# Tuning a minibinder against a DUF3168 domain-containing protein

A helical leucine, flanked by lysines and an arginine, marks the centre of this site on the target, a DUF3168 domain-containing protein.

Target sequence: MMEEALTALLLANAGVSAMVGDRVNWSARPDDAALPAVTLHRISGRRDQTSSGRSGLVDSTVQIDTWGRTFKEAKLLARAVILALPHARTLTGGIVLQGIFIDSESDSFEGDAPEPLYRTRIDISVWHKEATE

Starting 74-residue minibinder: SDREDQRMLLALLEYVAATVGAQLPEATARRFMRKMGRLIEQVERADAAGRILSDREFEAILDAMLEAHHEASQ

Co-folded model of the target and the binder:
């Protein structure tokens, strides 16, 4: 699964794991007691089609949120995440990550939570397919 | 805390300098390491002076790190 491949890449990166440990989850929001943290969620997936059939390539839009108790903490984690993403074709976990492209970055403050949460959101496009022998 | 965040910034800069620099061709690596070294010194000077970086300064250092990495990847 593409999701597991991304999770493994982020957890394997010491810049990310030093901040979040194993707190990388595919969910919309973090556990409130566990900051800083990374959450990811898939917005869409579009299968690439050819005239002779499916190529197996999928273009997924993913939001990566980095959460912190301060603006600096959320932003620092976002930069560590960006550096952890491959910028060249990568094979991991039986998945070919053909390319990952950062589409946008935005910051927000979640003032309505039990405690204030800062979030940096990174929108990415992930082109991926199952690895073949 | 601001002090903890600043310490983590220094740690990230050092990590990126070491790991990315090792993966680059020699000429590119030297230019990259020079840029990263200047960012590390900037944070170290603030730490030595007991000064906390403003949010703007903090973000600017992170932007410079990403720009240096982008240039090295060209």
């Amino acid at each position: 699964m593409m999701e597991e491949a991304l999770t493994a890449l982020l957890l394997a990166n010491a810049g990310v794991s030093a901040m979040v440990g194993d707190r990388v989850n595919w969910s919309a929001r973090p556990d409130d007691a566990a900051l800083p943290a990374v959450t990811l969620h898939r917005i869409s997936g579009r299968r690439d089609q050819t005239s002779s059939g499916r190529s197996g390539l999928v273009d997924s839009t993913v939001q990566i949120d980095t959460w912190g108790r301060t603006f600096k903490e959320a932003k620092l984690l976002a930069r560590a995440v960006i550096l952890a993403l491959p910028h060249a074709r990568t094979l991991t976990g039986g998945i070919v990550l053909q390319g990952i492209f950062i589409d946008s970055e935005s910051d927000s403050f979640e003032g309505d939570a039990p405690e204030p949460l800062y979030r940096t959101r990174i929108d990415i496009s992930v082109w991926h397919k199952e690895a073949t022998e | 805390s601001d002090r903890e965040d600043q310490r983590m910034l220094l740690a990230l800069l050092e990590y990126v300098a070491a790991t990315v620099g090792a993966q680059l061709p020699e000429a590119t690596a030297r230019r990259f390491m020079r840029k990263m070294g200047r960012l590390i010194e900037q944070v170290e000077r603030a730490d030595a002076a007991g000064r906390i970086l403003s949010d703007r300064e903090f973000e600017a250092i992170l932007d410079a790190m990403l720009e240096a990495h982008h240039e090295a990847s060209q």

The binder's first and third helices meet around that leucine, target L76, and extend to target L83. Binder D2, E59 and D63 form salt bridges with target K72, K75 and R79, respectively. All structures and effects on binding here are computed, not measured. Each design changes the binder and is compared with the baseline, the best design so far.

## M8F

Does M8F gain or lose affinity? It is predicted to lose a great deal. In helix 1, M8 only grazes target A18, M19 and L76. The variant cannot be placed reliably on the target, perhaps because a rigid ring fits poorly where flexible methionine can bend.

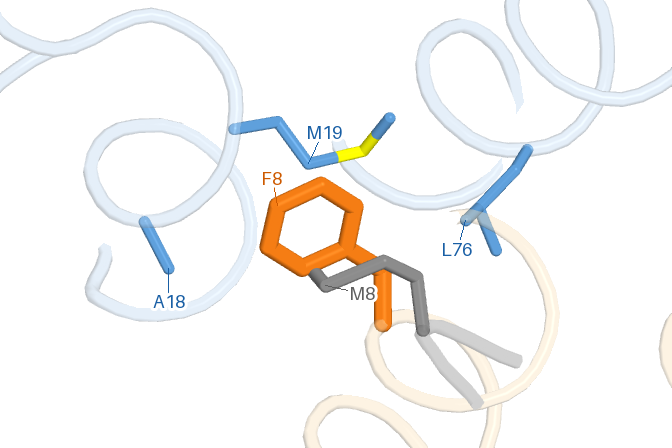
M8F beside target A18, M19 and L76, with the old side chain gray, the new one orange and target residues blue. Throughout, dashed lines are the polar contacts of just the one model drawn; a bond that most other predictions lack is treated as absent in the text.

## D55T/L62F

What does D55T/L62F do to affinity? It sharply lowers predicted affinity. In helix 3, D55 rests against target F71, and L62 nestles among target K75, L76 and R79. No dependable complex emerges. Phenylalanine may crowd this central spot, but its effect cannot be separated from threonine's.

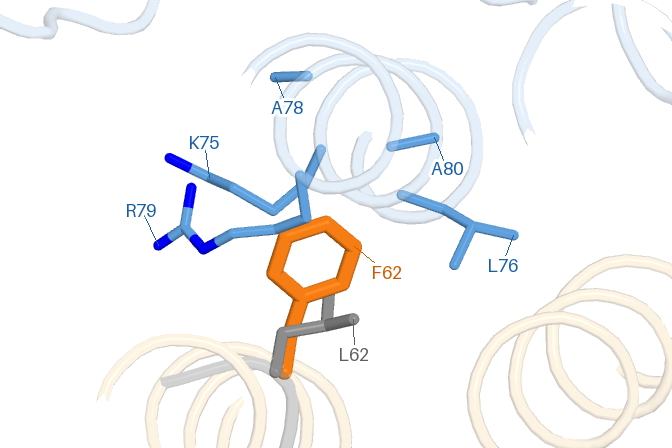
L62F laid onto the earlier design's pose, with target K75, L76, R79 and A80.

## L62F/L66M

Say we introduce L62F/L66M: gain, loss or no real change? A large predicted loss. These leucines, a turn apart, cover the target helix from K75 to L83. Replacing both leaves the binding arrangement uncertain, suggesting that hydrophobicity alone is not enough here.

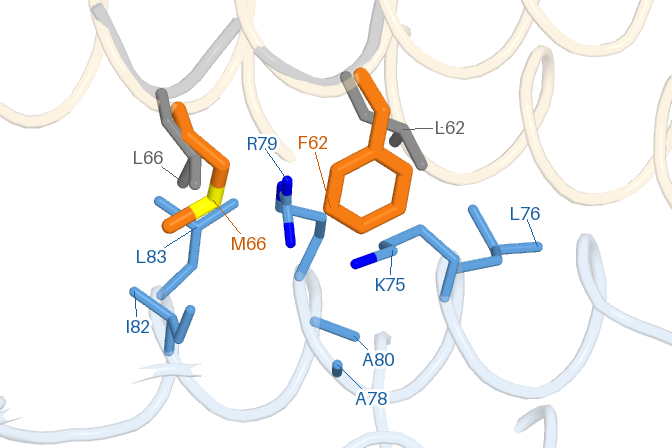
L62F/L66M laid onto the earlier design's pose, with target K75, L76, R79, I82 and L83.

## S54E/L62M

Is binding up, down or flat after S54E/L62M? Far down, in the prediction. Loop residue S54 merely brushes target K72, whereas L62 is central. Losing leucine's branched shape could explain why the variant finds no clear placement, though the added charge may also matter.

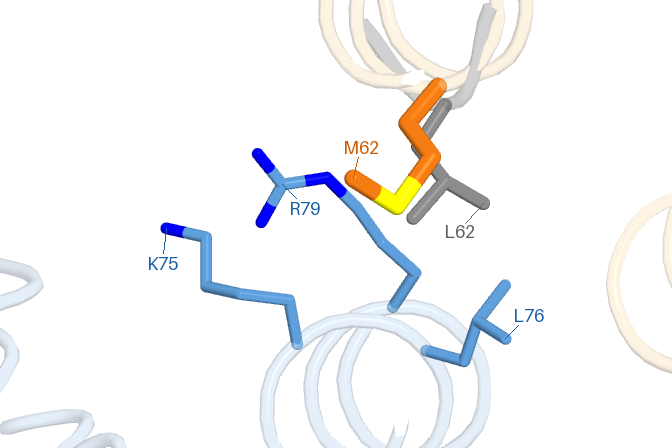
L62M with target K75, L76 and R79.

## L12V

Is the L12V version a better binder than the baseline? No, it is predicted to be much poorer. L12 reaches from helix 1 to target L76 and A80. Shorter valine may fail to span that gap, although there is no reliable complex to confirm this.

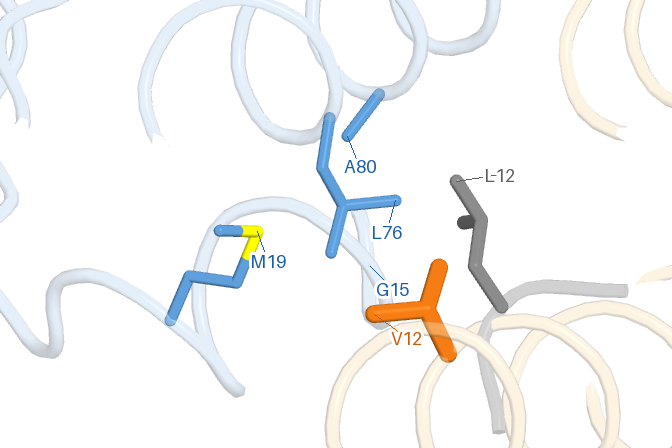
L12V with target G15, M19, L76 and A80.

## A29R

Does A29R gain or lose affinity? It loses heavily in the calculation, and its position on the target becomes uncertain. A29 sits in helix 2 without any lasting target contact, so the contacts do not explain this result.

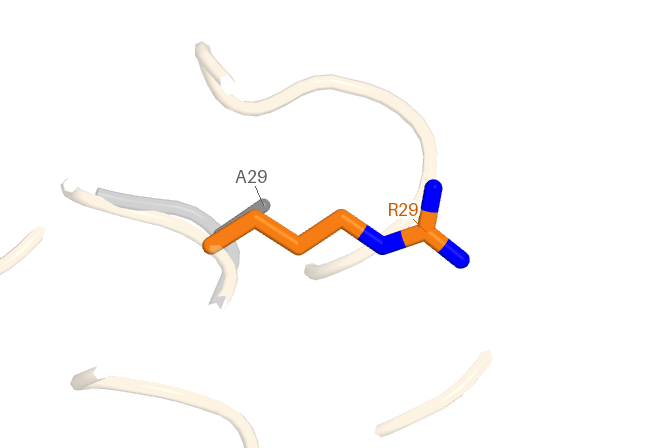
A29R, with no target residue close enough to draw.

## L66F

What does L66F do to affinity? It greatly lowers the expected affinity. L66 fits against target R79, I82 and L83, while the variant has no well-defined fit. This single change suggests that the patch accommodates leucine more readily than a bulky ring.

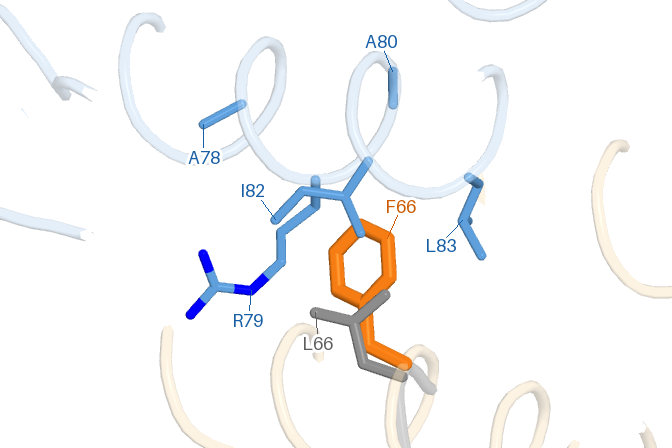
L66F laid onto the earlier design's pose, with target R79, I82 and L83.

## E14R/S73R

Suppose we make E14R/S73R: gain, loss or no real change? A large predicted gain, and this design becomes the baseline. Neither position 14 in helix 1 nor position 73 in helix 3 touches the target consistently, before or after. The pair makes the binder's charge more positive, but the contacts do not explain the gain, and neither arginine can take sole credit.

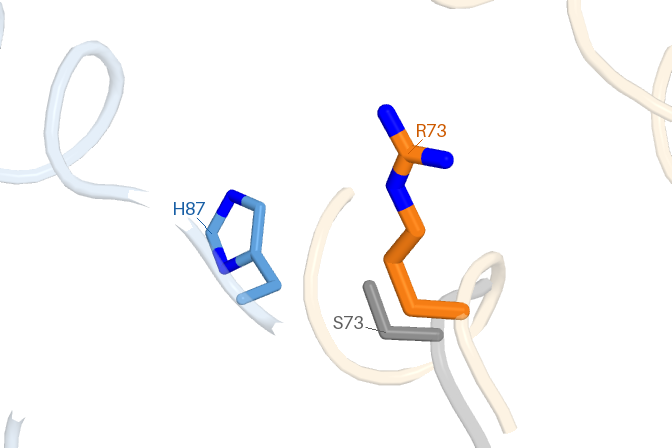
S73R with target H87.

## F58W

Up, down or flat after F58W? Modelled binding goes steeply down. F58, in helix 3, lies against target K72 and L76. Tryptophan yields no trustworthy complex, possibly because its double ring is too large for that space.

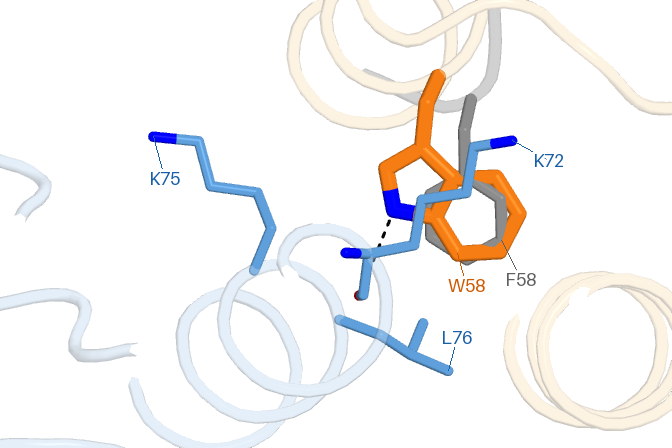
F58W with target K72, K75 and L76.

## D2T/E59S

Does D2T/E59S make a better binder? No, the two are predicted to be on par, so the baseline stays. T2 gives up the salt bridge to target K72. S59 gives up the one to target K75 and only skims F71 and K75, but also removes a negative charge near target D107. These bridges may add little, or reduced repulsion may offset their loss.

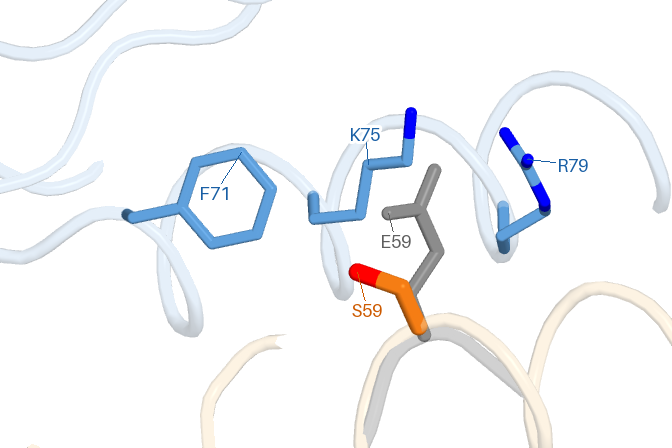
E59S with target F71, K75 and R79.

## L9I/D55Y

Does L9I/D55Y gain or lose affinity? It is expected to lose substantially. In the baseline, L9 touches target L76 and D55 touches target F71; the variant cannot be positioned with confidence. Isoleucine's branching near the backbone, tyrosine's bulk or both could be responsible.

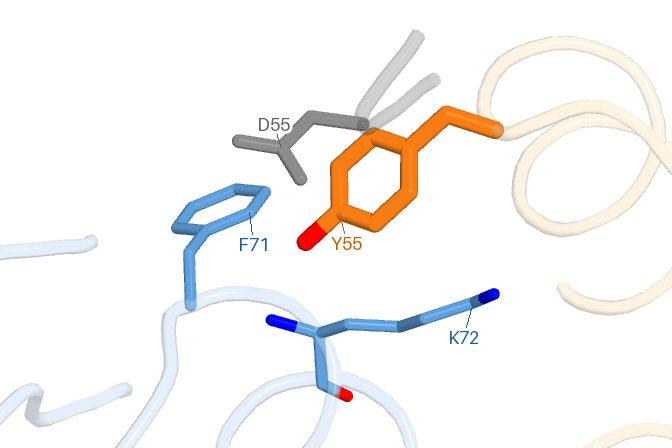
D55Y with target F71 and K72.

## D5F/L9M

How does D5F/L9M affect affinity? It lowers computed affinity markedly. In helix 1, F5 keeps contact with target K72 and E73 and adds L76, but lacks D5's hydrogen bond to target T70. M9, like leucine, meets L76.

Elsewhere, binder M8, Y15 and F58 gain contacts, while the salt bridges to target K72 and K75 and D55's contact with F71 disappear. The added packing apparently fails to make up for disturbing this polar end of the interface.

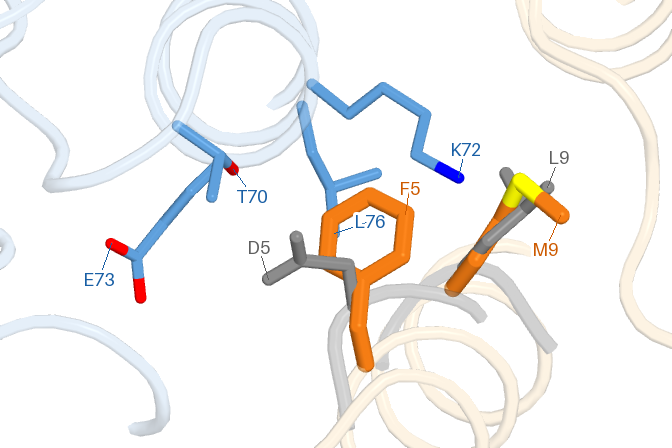
D5F/L9M with target T70, K72, E73 and L76.

## Y15N/E59Y

Say we build Y15N/E59Y: gain, loss or no real change? A large modelled loss. Y15, in helix 1, covers target A14 and G15, which asparagine hardly reaches. Y59 trades a salt bridge for packing against target F71, K72 and K75, and binder L53 loses its backbone hydrogen bond to K72. Since an earlier design tolerates losing E59, the missing ring at 15 is a plausible cause, though tyrosine at 59 may be disruptive too.

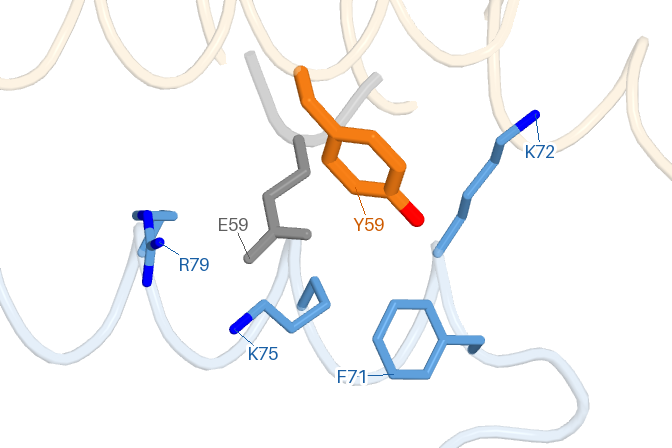
E59Y with target F71, K72, K75 and R79.

## D2E/Y15F

Is binding up, down or flat with D2E/Y15F? Predicted binding is far down. E2 still pairs with target K72, and F15 still covers target A14 and G15. The contacts offer no explanation, leaving open whether the longer acid or the missing hydroxyl matters.

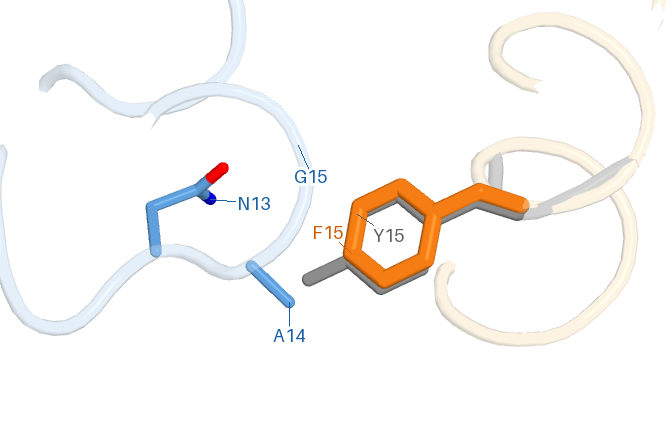
Y15F with target N13, A14 and G15.

## L12Y

Is the L12Y version the better binder? Yes, it is predicted to be, and it becomes the baseline. Y12 keeps leucine's contacts with target L76 and A80 and extends to G15, M19 and L83. Binder M8 now settles against M19, while L9 loses contact with L76 and D5 no longer leans on E73. Together with the valine result, this suggests a space between target helices that a larger side chain fills more completely.

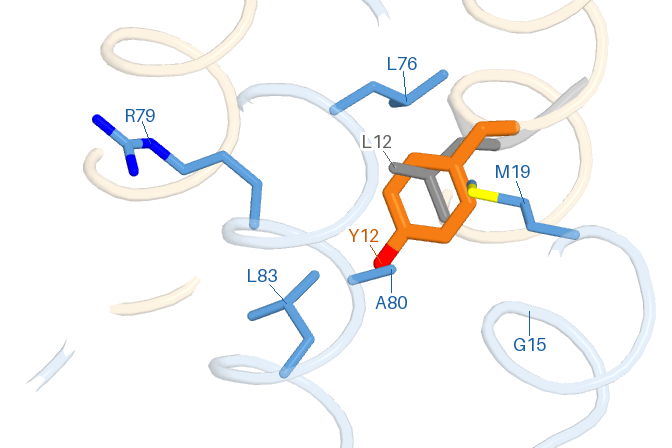
L12Y with target G15, M19, L76, A80 and L83.

## L66D

Does L66D gain or lose affinity? It suffers a large predicted loss. D66 forms a salt bridge with target R79 but abandons leucine's packing against R79, I82 and L83. Binder E59 also loses the bridge it makes to R79 in the baseline, and H69 parts from target H87. A charge pair seems a poor substitute for covering this hydrophobic patch.

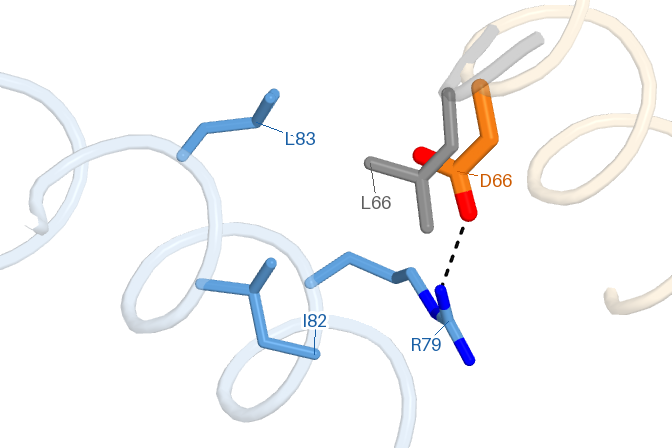
L66D with target R79, I82 and L83.

## H69S

What does H69S do to affinity? It leaves predicted affinity about the same, and the baseline keeps histidine. Late in helix 3, H69 contacts target L83 and H87, whereas serine only brushes L83. Those contacts appear dispensable.

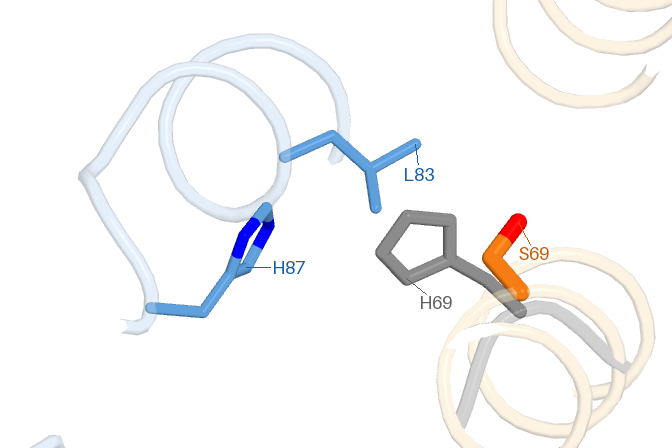
H69S with target L83 and H87.

## F58I/R73F

Suppose we make F58I/R73F: gain, loss or no real change? A large computed loss, with no convincing complex. In this baseline, F58 lies against target K72 and L76, and R73 now rests on target H87 and hydrogen-bonds to it. Isoleucine may underfill the first site, and phenylalanine's side chain cannot form that bond; either could matter.

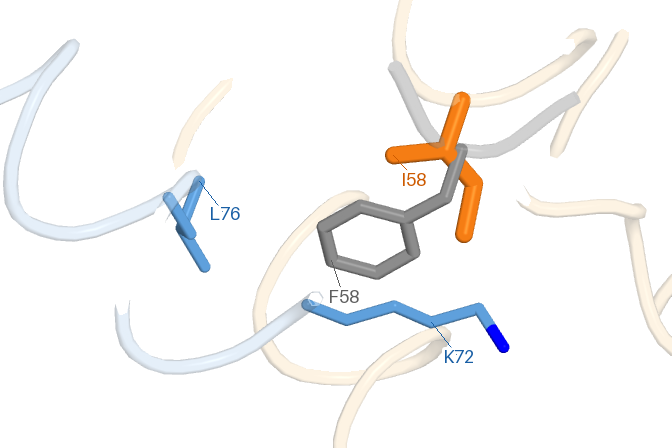
F58I with target K72 and L76.

## What this target wants

The best design carries L12Y/E14R/S73R and is predicted to bind far better than the start, with a confidently modelled interface.

Its sequence: SDREDQRMLLAYLRYVAATVGAQLPEATARRFMRKMGRLIEQVERADAAGRILSDREFEAILDAMLEAHHEARQ

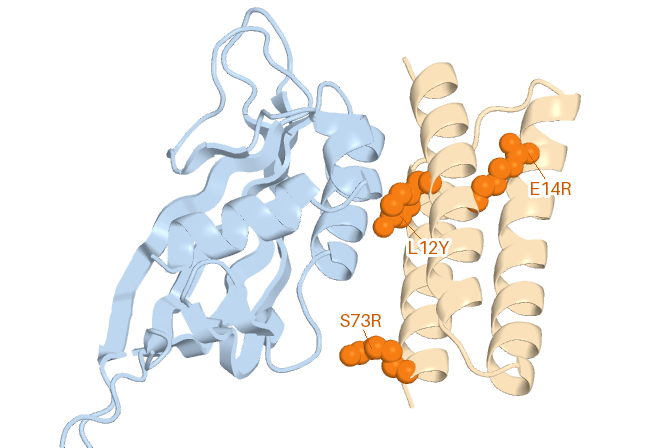
The whole final complex, with the target pale blue, the binder pale orange and side chains that differ from the start as orange spheres.

The predictions favor a closely fitted hydrophobic strip of binder F58, L62 and L66 along the target helix from K72 to L83. In helix 1, they favor tyrosine at 12, reaching from target L76 across to M19, and keeping Y15 over target A14 and G15. The evidence for L62 and Y15 comes only from paired changes.

Around that core, they favor R14 and R73 together, and retaining binder D5 by target T70 and D55 by F71, although none is tested alone. Binder H69, and D2 and E59 as a pair, tolerate small polar replacements.

The changes they disfavor are larger rings at 58 or 66, an acid at 66 and a short side chain such as valine at 12. Replacing L62 or introducing M8F or A29R also looks costly.